A single phenylalanine is the only aromatic residue at this binding site, where it lies among aliphatic side chains and a scattering of polar and charged ones. The target is a transcriptional regulator with an XRE-family HTH domain from Xanthomonadaceae, possibly represented here by just one domain. The binder is an 88-residue minibinder that meets it with two helices.

Target sequence: MEDMAARIRIARLRAEMTQSQLAGRIGVTRSAVANWEISTRPKPNVANLVSIAIETNVSFEWLALGRGDIELKV

Starting binder sequence: MRDLTIKQLADRIFTGIRYYMREQLDELEQQERRARRAGDEAAAARAAAQLRHFPAELRRLARKLRPEIVKLLRRHLARKEAERERRQ

Here is the predicted structure of the unmutated complex.
């Protein structure tokens, strides 16, 4: 079972984005994205988690909790 | 029809937010219990204060986030539509 940091990395890579591209999309620094992808570093706040989920087209529940299907269904 | 889809997606995201925040609340309750058992009154007081303010903070978060989520979803779906049209 992967942790949230791993799921953020998976979501970004599925969307074919670099850390800089994701950071630009959601309005944070590249360093913030890099830190979020490291298990021992602080997690994103809820607003940033929602932005990550939407911009990478994944389910918030999967991203935040590891439950359910990965894909944001439209 | 797009507005109905966006409403459904936003409601699903808020359901996920509620579940996530519930887990954070459970963690705060455990932190308070552990601090009190250890006699760490400063840590217990910090956790207790966070617990007291949690309902108001959650309401504030929900009110602030809903319009932003709808805005993000509209932009995301428009972007995906534009990308699809360029590939045709």
């Amino acid at each position: 079972m992967e942790d949230m940091a791993a799921r953020i990395r998976i979501a970004r890579l599925r969307a074919e984005m670099t850390q800089s591209q994701l950071a630009g999309r959601i309005g944070v620094t590249r360093s913030a994205v890099a830190n979020w992808e490291i298990s021992t570093r602080p997690k994103p706040n809820v607003a940033n988690l929602v932005s990550i989920a939407i911009e990478t087209n994944v389910s918030f529940e999967w991203l935040a909790l590891g439950r359910g299907d990965i894909e944001l269904k439209v | 029809m797009r507005d109905l889809t966006i409403k459904q997606l936003a409601d699903r995201i808020f359901t996920g937010i509620r579940y996530y925040m519930r887990e954070q609340l459970d963690e705060l309750e455990q932190q308070e219990r552990r601090a009190r058992r250890a006699g760490d009154e400063a840590a217990a007081a910090r956790a207790a204060a966070q617990l007291r303010h949690f309902p108001a903070e959650l309401r504030r978060l929900a009110r602030k986030l809903r319009p932003e989520i709808v805005k993000l979803l509209r932009r995301h779906l428009a972007r995906k539509e534009a990308e699809r049209e360029r590939r045709q």

Every structure and outcome described here is computed, and none is measured. Each variant is made from the current lead, initially the starting binder, and compared with it. Mutated positions always belong to the binder.

## Variant 1: positions 17 and 76

This variant combines I to V at position 17, in helix 1, with H to Y at position 76, in helix 2. I17 packs against target V46, V50 and F60. H76 rests on target I54 and N57, hydrogen bonding to the backbone of I54 and to N57.

The pair is predicted to be neutral and is not kept. The valine loses target V50. The tyrosine gives up both hydrogen bonds but adds packing on target E55, while binder R75 gains a hydrogen bond to the backbone of target R25. Gains may offset losses.

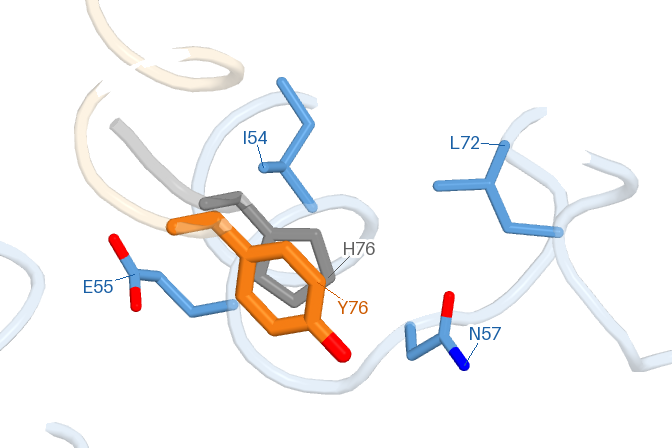
H to Y at position 76, with the old side chain gray, the new one orange, and target I54, E55, N57 and L72 blue. Dashes in these pictures mark polar contacts in a single prediction; the discussion ignores those that don't recur across predictions.

## Variant 2: position 69

I to Y at position 69 replaces a helix 2 residue that leans on target V50. The variant ranks lower. Tyrosine still touches V50, so the contacts do not explain the drop, though a large ring with a polar tip may fit poorly here.

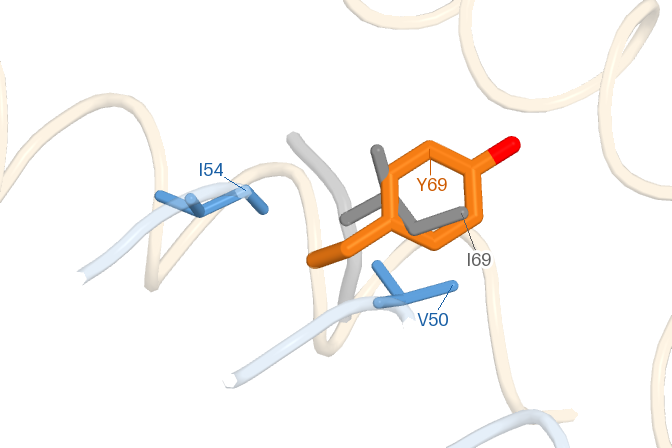
I to Y at position 69, beside target V50 and I54.

## Variant 3: position 63

The mutation is R to K at position 63, a helix 2 site with no steady target contact. It is predicted to be harmless, and the current lead stays. Lysine keeps the positive charge and likewise makes no lasting contact.

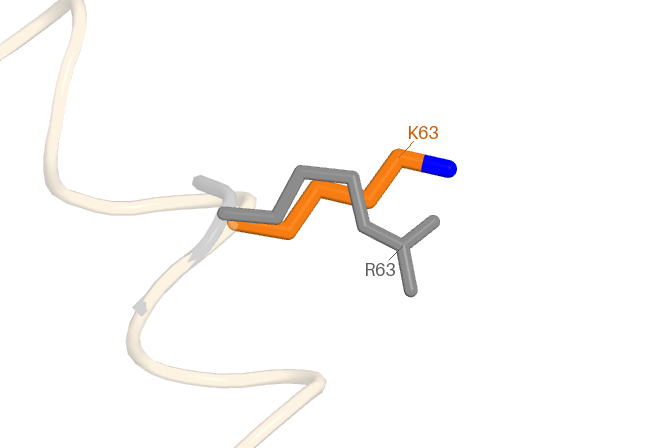
R to K at position 63, with no target residue near enough to draw.

## Variant 4: positions 20 and 79

Y to V at position 20 accompanies R to A at position 79. Y20, in helix 1, nestles among target M4, V46, L49, F60, A64 and L65. R79, in helix 2, lies against the like-charged target R25.

Together they are predicted to weaken binding greatly. The valine reaches only target F60 and L65, and the alanine has no steady partner. Removing a large ring from a hydrophobic pocket is the likelier cause, although neither mutation is tested alone.

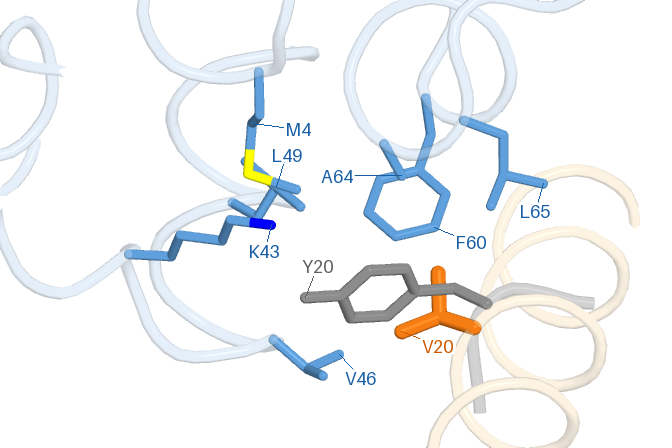
Y to V at position 20, among target M4, V46, L49, F60, A64 and L65.

## Variant 5: position 87

R to L at position 87 alters the end of helix 2, where arginine has no regular target partner. The ranking holds about level and the mutation is dropped. Leucine finds no partner either, which probably explains the indifference.

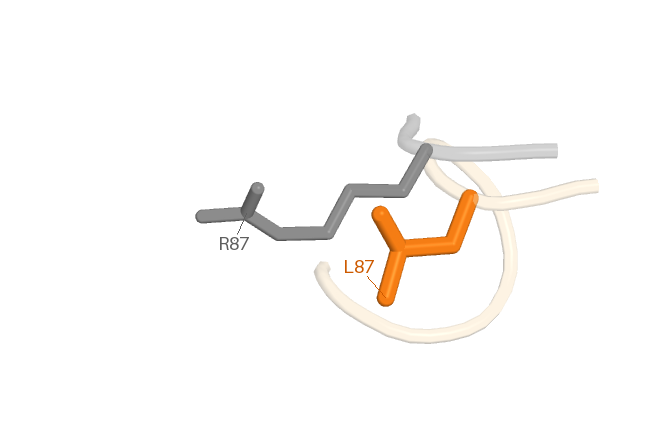
R to L at position 87, too far from the target for any of its residues to appear.

## Variant 6: position 9

Next comes L to R at position 9, in helix 1, where leucine grazes the target loop residues L72, K73 and V74. This is computed to be unfavorable.

Arginine makes no steady contact. Binder H76 shifts from target N57 toward E55, losing its hydrogen bond to N57, and binder L77 leaves target V74. A positive charge may be unwelcome beside the loop's hydrophobic residues and its lysine.

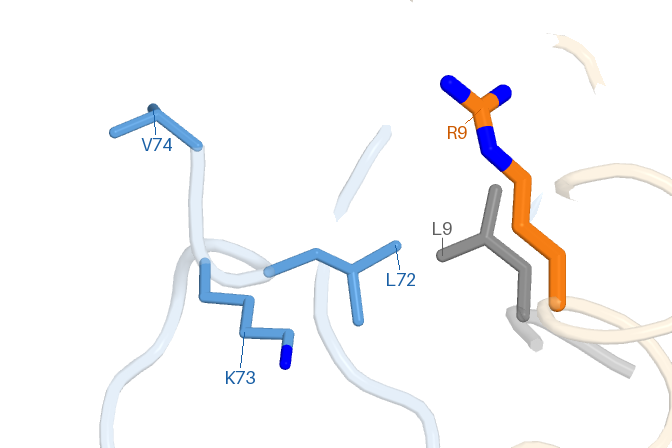
L to R at position 9, next to target L72, K73 and V74.

## Variant 7: position 72

L to V at position 72 shortens a helix 2 side chain that covers target S51 and I54. Binding is predicted to weaken. Valine retains I54 but loses S51, suggesting that leucine's reach matters. Valine's lower helix propensity could also contribute.

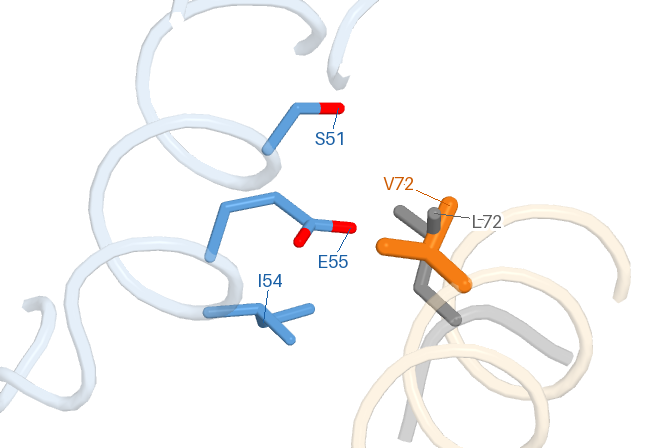
L to V at position 72, facing target S51, I54 and E55.

## Variant 8: position 5

With T to L at position 5, the mutation falls early in helix 1, on a threonine without steady target contact. It is predicted to be beneficial, and the variant becomes the current lead.

The leucine only brushes target V74. However, binder Q8 now packs against V74 and binder L9 against target K73 and V74, while binder L77 loses V74. The benefit may be indirect, with a nonpolar residue helping helix 1 settle against the loop.

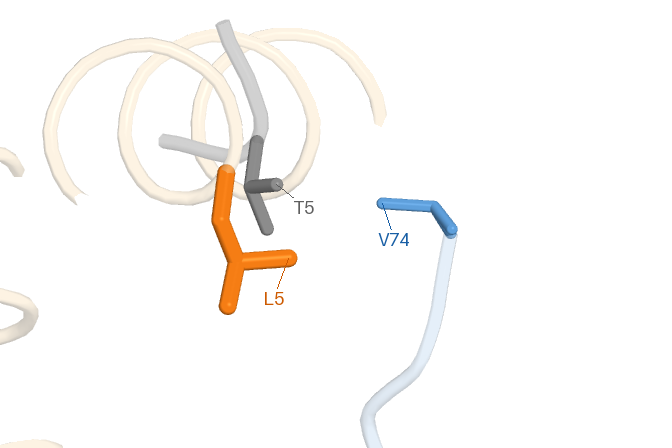
T to L at position 5, near target V74.

## Variant 9: positions 13 and 76

I to V at position 13 is paired with H to Y at position 76. I13, in helix 1, contacts target V50, I54 and L72, and H76 has its packing and hydrogen bonds with target I54 and N57.

The computed effect is neutral, so neither is retained. The valine keeps only target V50. The tyrosine packs on target N57 and L72 and hydrogen bonds to that leucine's backbone. Binder R79 picks up the bond to the target I54 backbone, while binder L9 and Y20 shed some packing. The interface seems to rearrange without net gain.

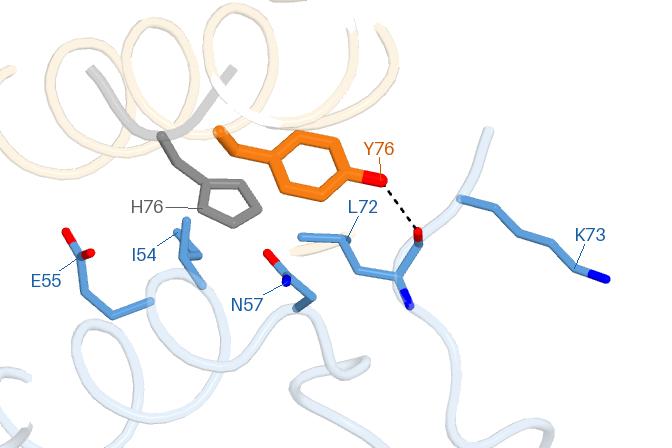
H to Y at position 76, with target I54, E55, N57, L72 and K73.

## Variant 10: positions 16 and 76

Here G to P at position 16 joins H to Y at position 76. G16, within helix 1, lightly touches target F60 and E61, while H76 engages target I54 and N57.

The combination is predicted to be strongly deleterious, and no reliable bound arrangement emerges. Since variants 1 and 9 tolerate the tyrosine, suspicion falls on proline, which lacks a backbone amide hydrogen and could kink the helix.

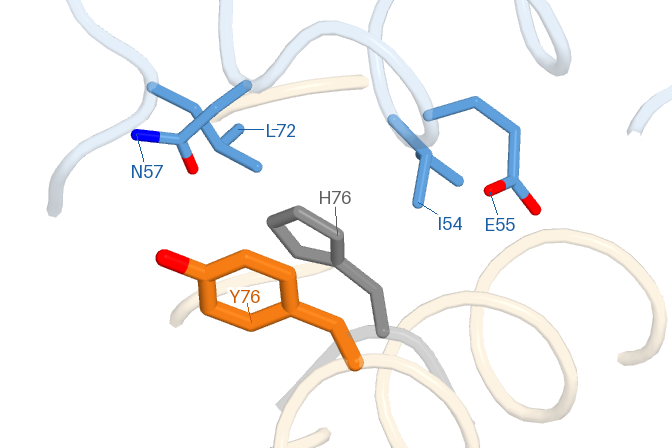
H to Y at position 76, with the variant laid onto the earlier design's pose beside target I54, E55, N57 and L72.

## Variant 11: position 87

R to Y at position 87 revisits the arginine at the tail of helix 2, which has no steady target contact. The variant ranks about the same and is set aside. Tyrosine also fails to engage, consistent with a position outside the interface.

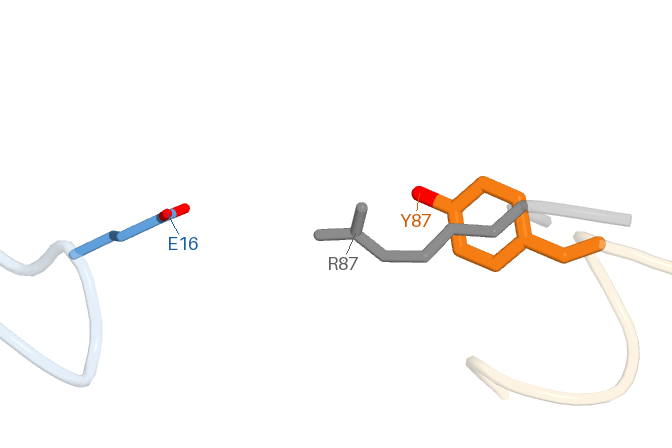
R to Y at position 87, with target E16.

## Variant 12: positions 9 and 23

Helix 1 receives L to F at position 9 and E to Q at position 23. L9 sits against target L72, K73 and V74. E23 packs on target L65 and forms a salt bridge with target R67.

This pair is predicted to be harmful. Both new residues keep the old packing partners, but uncharged glutamine cannot make the salt bridge, and binder R12 loses target V74. The missing charge pair, the bulkier ring, or both could be responsible.

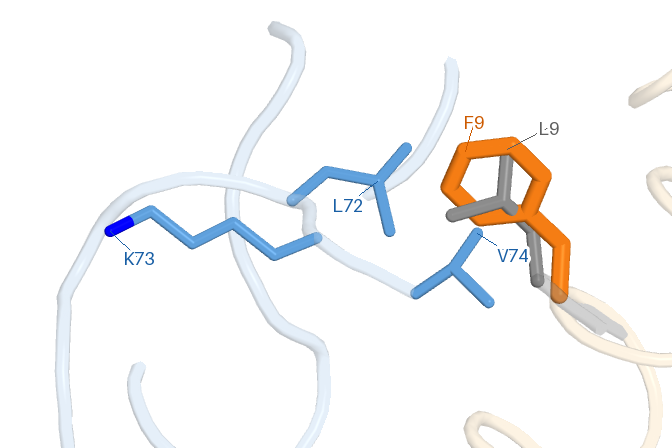
L to F at position 9, against target L72, K73 and V74.

## Variant 13: positions 13 and 80

The mutations are I to V at position 13 and K to E at position 80. I13 touches target V50, I54 and L72, and K80, in helix 2, touches target N57.

Predicted binding is essentially unchanged, and the current lead stands. The valine again holds only V50, and the glutamate has no steady contact. The lost contacts appear dispensable in this setting.

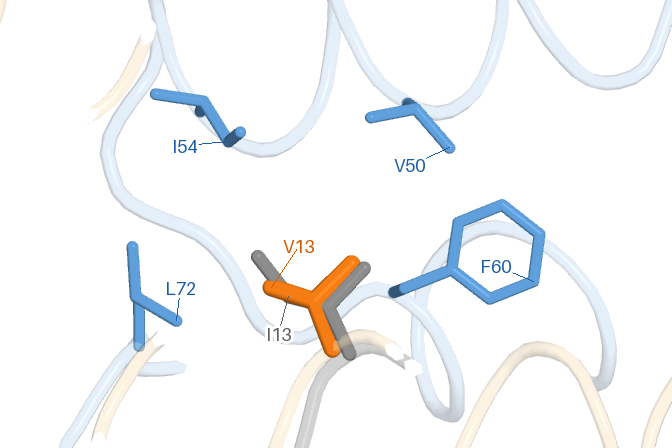
I to V at position 13, among target V50, I54, F60 and L72.

## Variant 14: position 5

L to V at position 5 trims the leucine that skims target V74. The change is computed to be neutral, and leucine stays. Valine makes no steady contact, so the advantage in variant 8 probably owes more to nonpolar character than to touching V74.

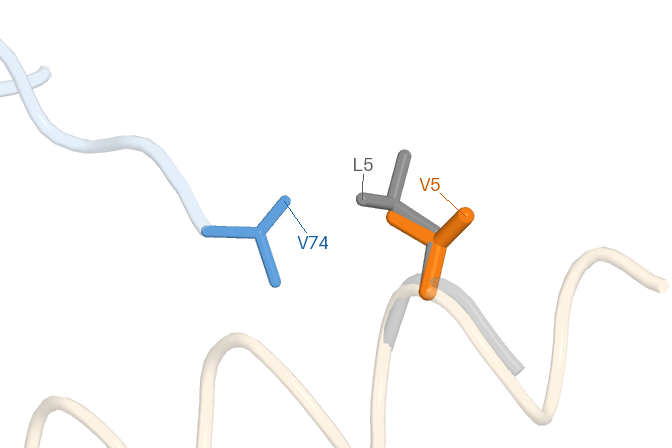
L to V at position 5, near target V74.

## Variant 15: position 19

Y to F at position 19 removes the hydroxyl from a helix 1 ring that lies on target E61. This is predicted to be harmless but is not adopted. Phenylalanine keeps the contact, implying that the hydroxyl adds little.

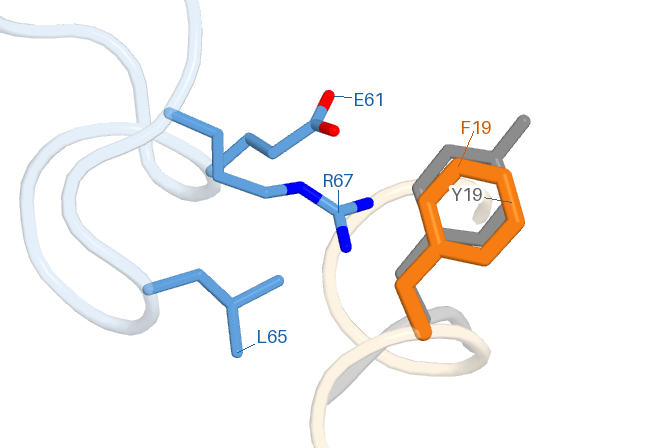
Y to F at position 19, with target E61, L65 and R67.

## Variant 16: positions 65 and 68

Helix 2 receives L to I at position 65 and E to L at position 68. Binder L65 packs on target A47, and E68 has no steady target contact.

The pair is predicted to strengthen binding, and both mutations enter the current lead. The isoleucine touches target A47 and V50, and the new leucine also covers A47. Binder I13 gains target F60, binder I13 and I69 ease off target V50, and binder R75 hydrogen bonds to the target R25 backbone. Fuller hydrophobic cover around the small A47 is a plausible reason, but the credit cannot be divided.

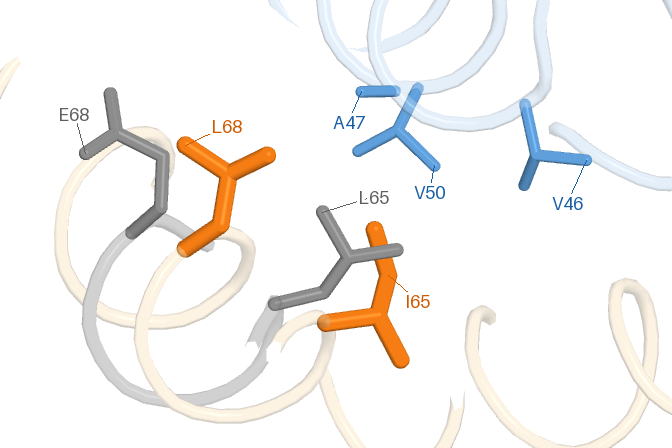
L to I at position 65 and E to L at position 68, over target V46, A47 and V50.

## Variant 17: positions 9 and 61

L to A at position 9 comes with L to G at position 61. L9 contacts target L72, K73 and V74, and L61, in helix 2, contacts target V46.

The result is computed to be unfavorable. Alanine retains only V74, and glycine has no steady contact. Binder R12 gains a hydrogen bond to the target K73 backbone, apparently too little to compensate. Lost packing at either position, or a helix loosened by glycine, could account for the decline.

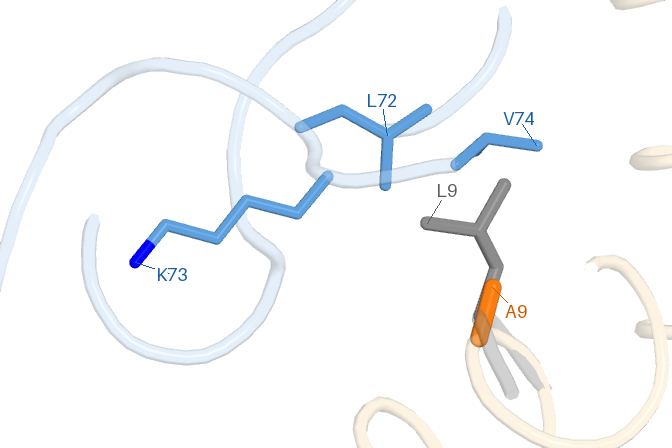
L to A at position 9, beside target L72, K73 and V74.

## Variant 18: positions 13 and 69

This variant carries I to T at position 13 and I to V at position 69. I13 now packs against target I54, F60 and L72, while I69 only grazes target V50 and I54.

It ranks about level with the current lead, which is retained. Threonine faintly touches target F60 and L72, and valine keeps the light contacts at 69. Nearby contacts shuffle, with binder L72 gaining target V50 as binder I65 loses it. Neighbors may be compensating for the smaller side chains.

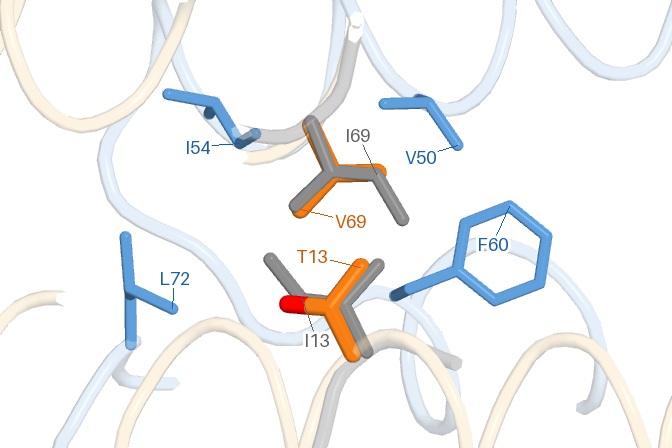
I to T at position 13 and I to V at position 69, with target V50, I54, F60 and L72.

## Variant 19: positions 12 and 13

R to E at position 12 adjoins I to G at position 13 in helix 1. R12 brushes target K73 and V74, and I13 rests on target I54, F60 and L72.

The variant ranks far lower, and the prediction cannot place it on the target with confidence. Unlike valine or threonine, glycine removes the side chain at 13 entirely, which may leave a cavity and destabilize the helix. The charge reversal at 12 could contribute too.

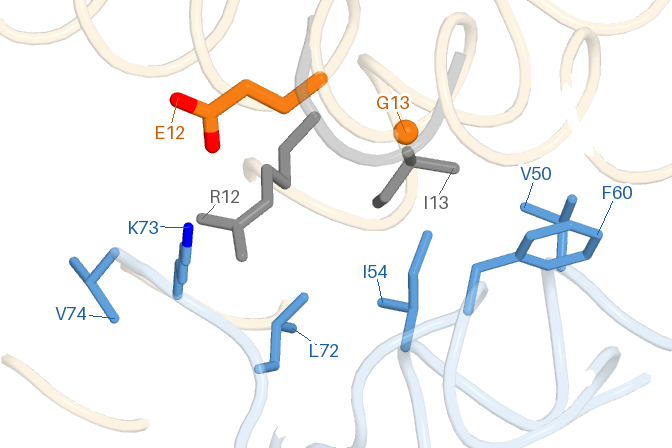
R to E at position 12 and I to G at position 13, with target V50, I54, F60, L72, K73 and V74.

## What the predictions favor

The best design overall is variant 16, which ranks higher than the start and has a confidently predicted interface. It carries T to L at position 5, L to I at position 65 and E to L at position 68.

Final binder sequence: MRDLLIKQLADRIFTGIRYYMREQLDELEQQERRARRAGDEAAAARAAAQLRHFPAELRRLARKIRPLIVKLLRRHLARKEAERERRQ

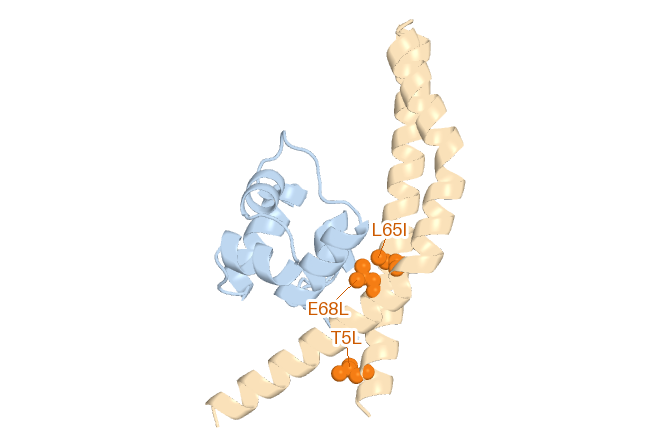
The final complex, with the target pale blue, the binder pale orange, and side chains that differ from the start as orange spheres.

The predictions favor broad hydrophobic cover of target V46, A47, V50, I54 and F60. On helix 1, that means a large ring at binder position 20 and aliphatic residues at 13 and 17, where modest trimming is tolerated. Leucine at 9 suits the target loop, supported by a nonpolar residue at 5. On helix 2, they favor leucine at 61 and 72, and the pairing of isoleucine at 65 with leucine at 68.

Around the rim, the favored design pairs binder E23 with target R67 and binder R75 and R79 with target E55, though none of these salt bridges is tested alone. Position 76 accommodates histidine or tyrosine, while 63 and 87 appear to matter little.

The clearest things to avoid are arginine at 9, tyrosine at 69 and valine at 72, each predicted to be harmful alone. Evidence from paired mutations also warns against a small residue at 20, proline at 16, and glycine at 13 or 61.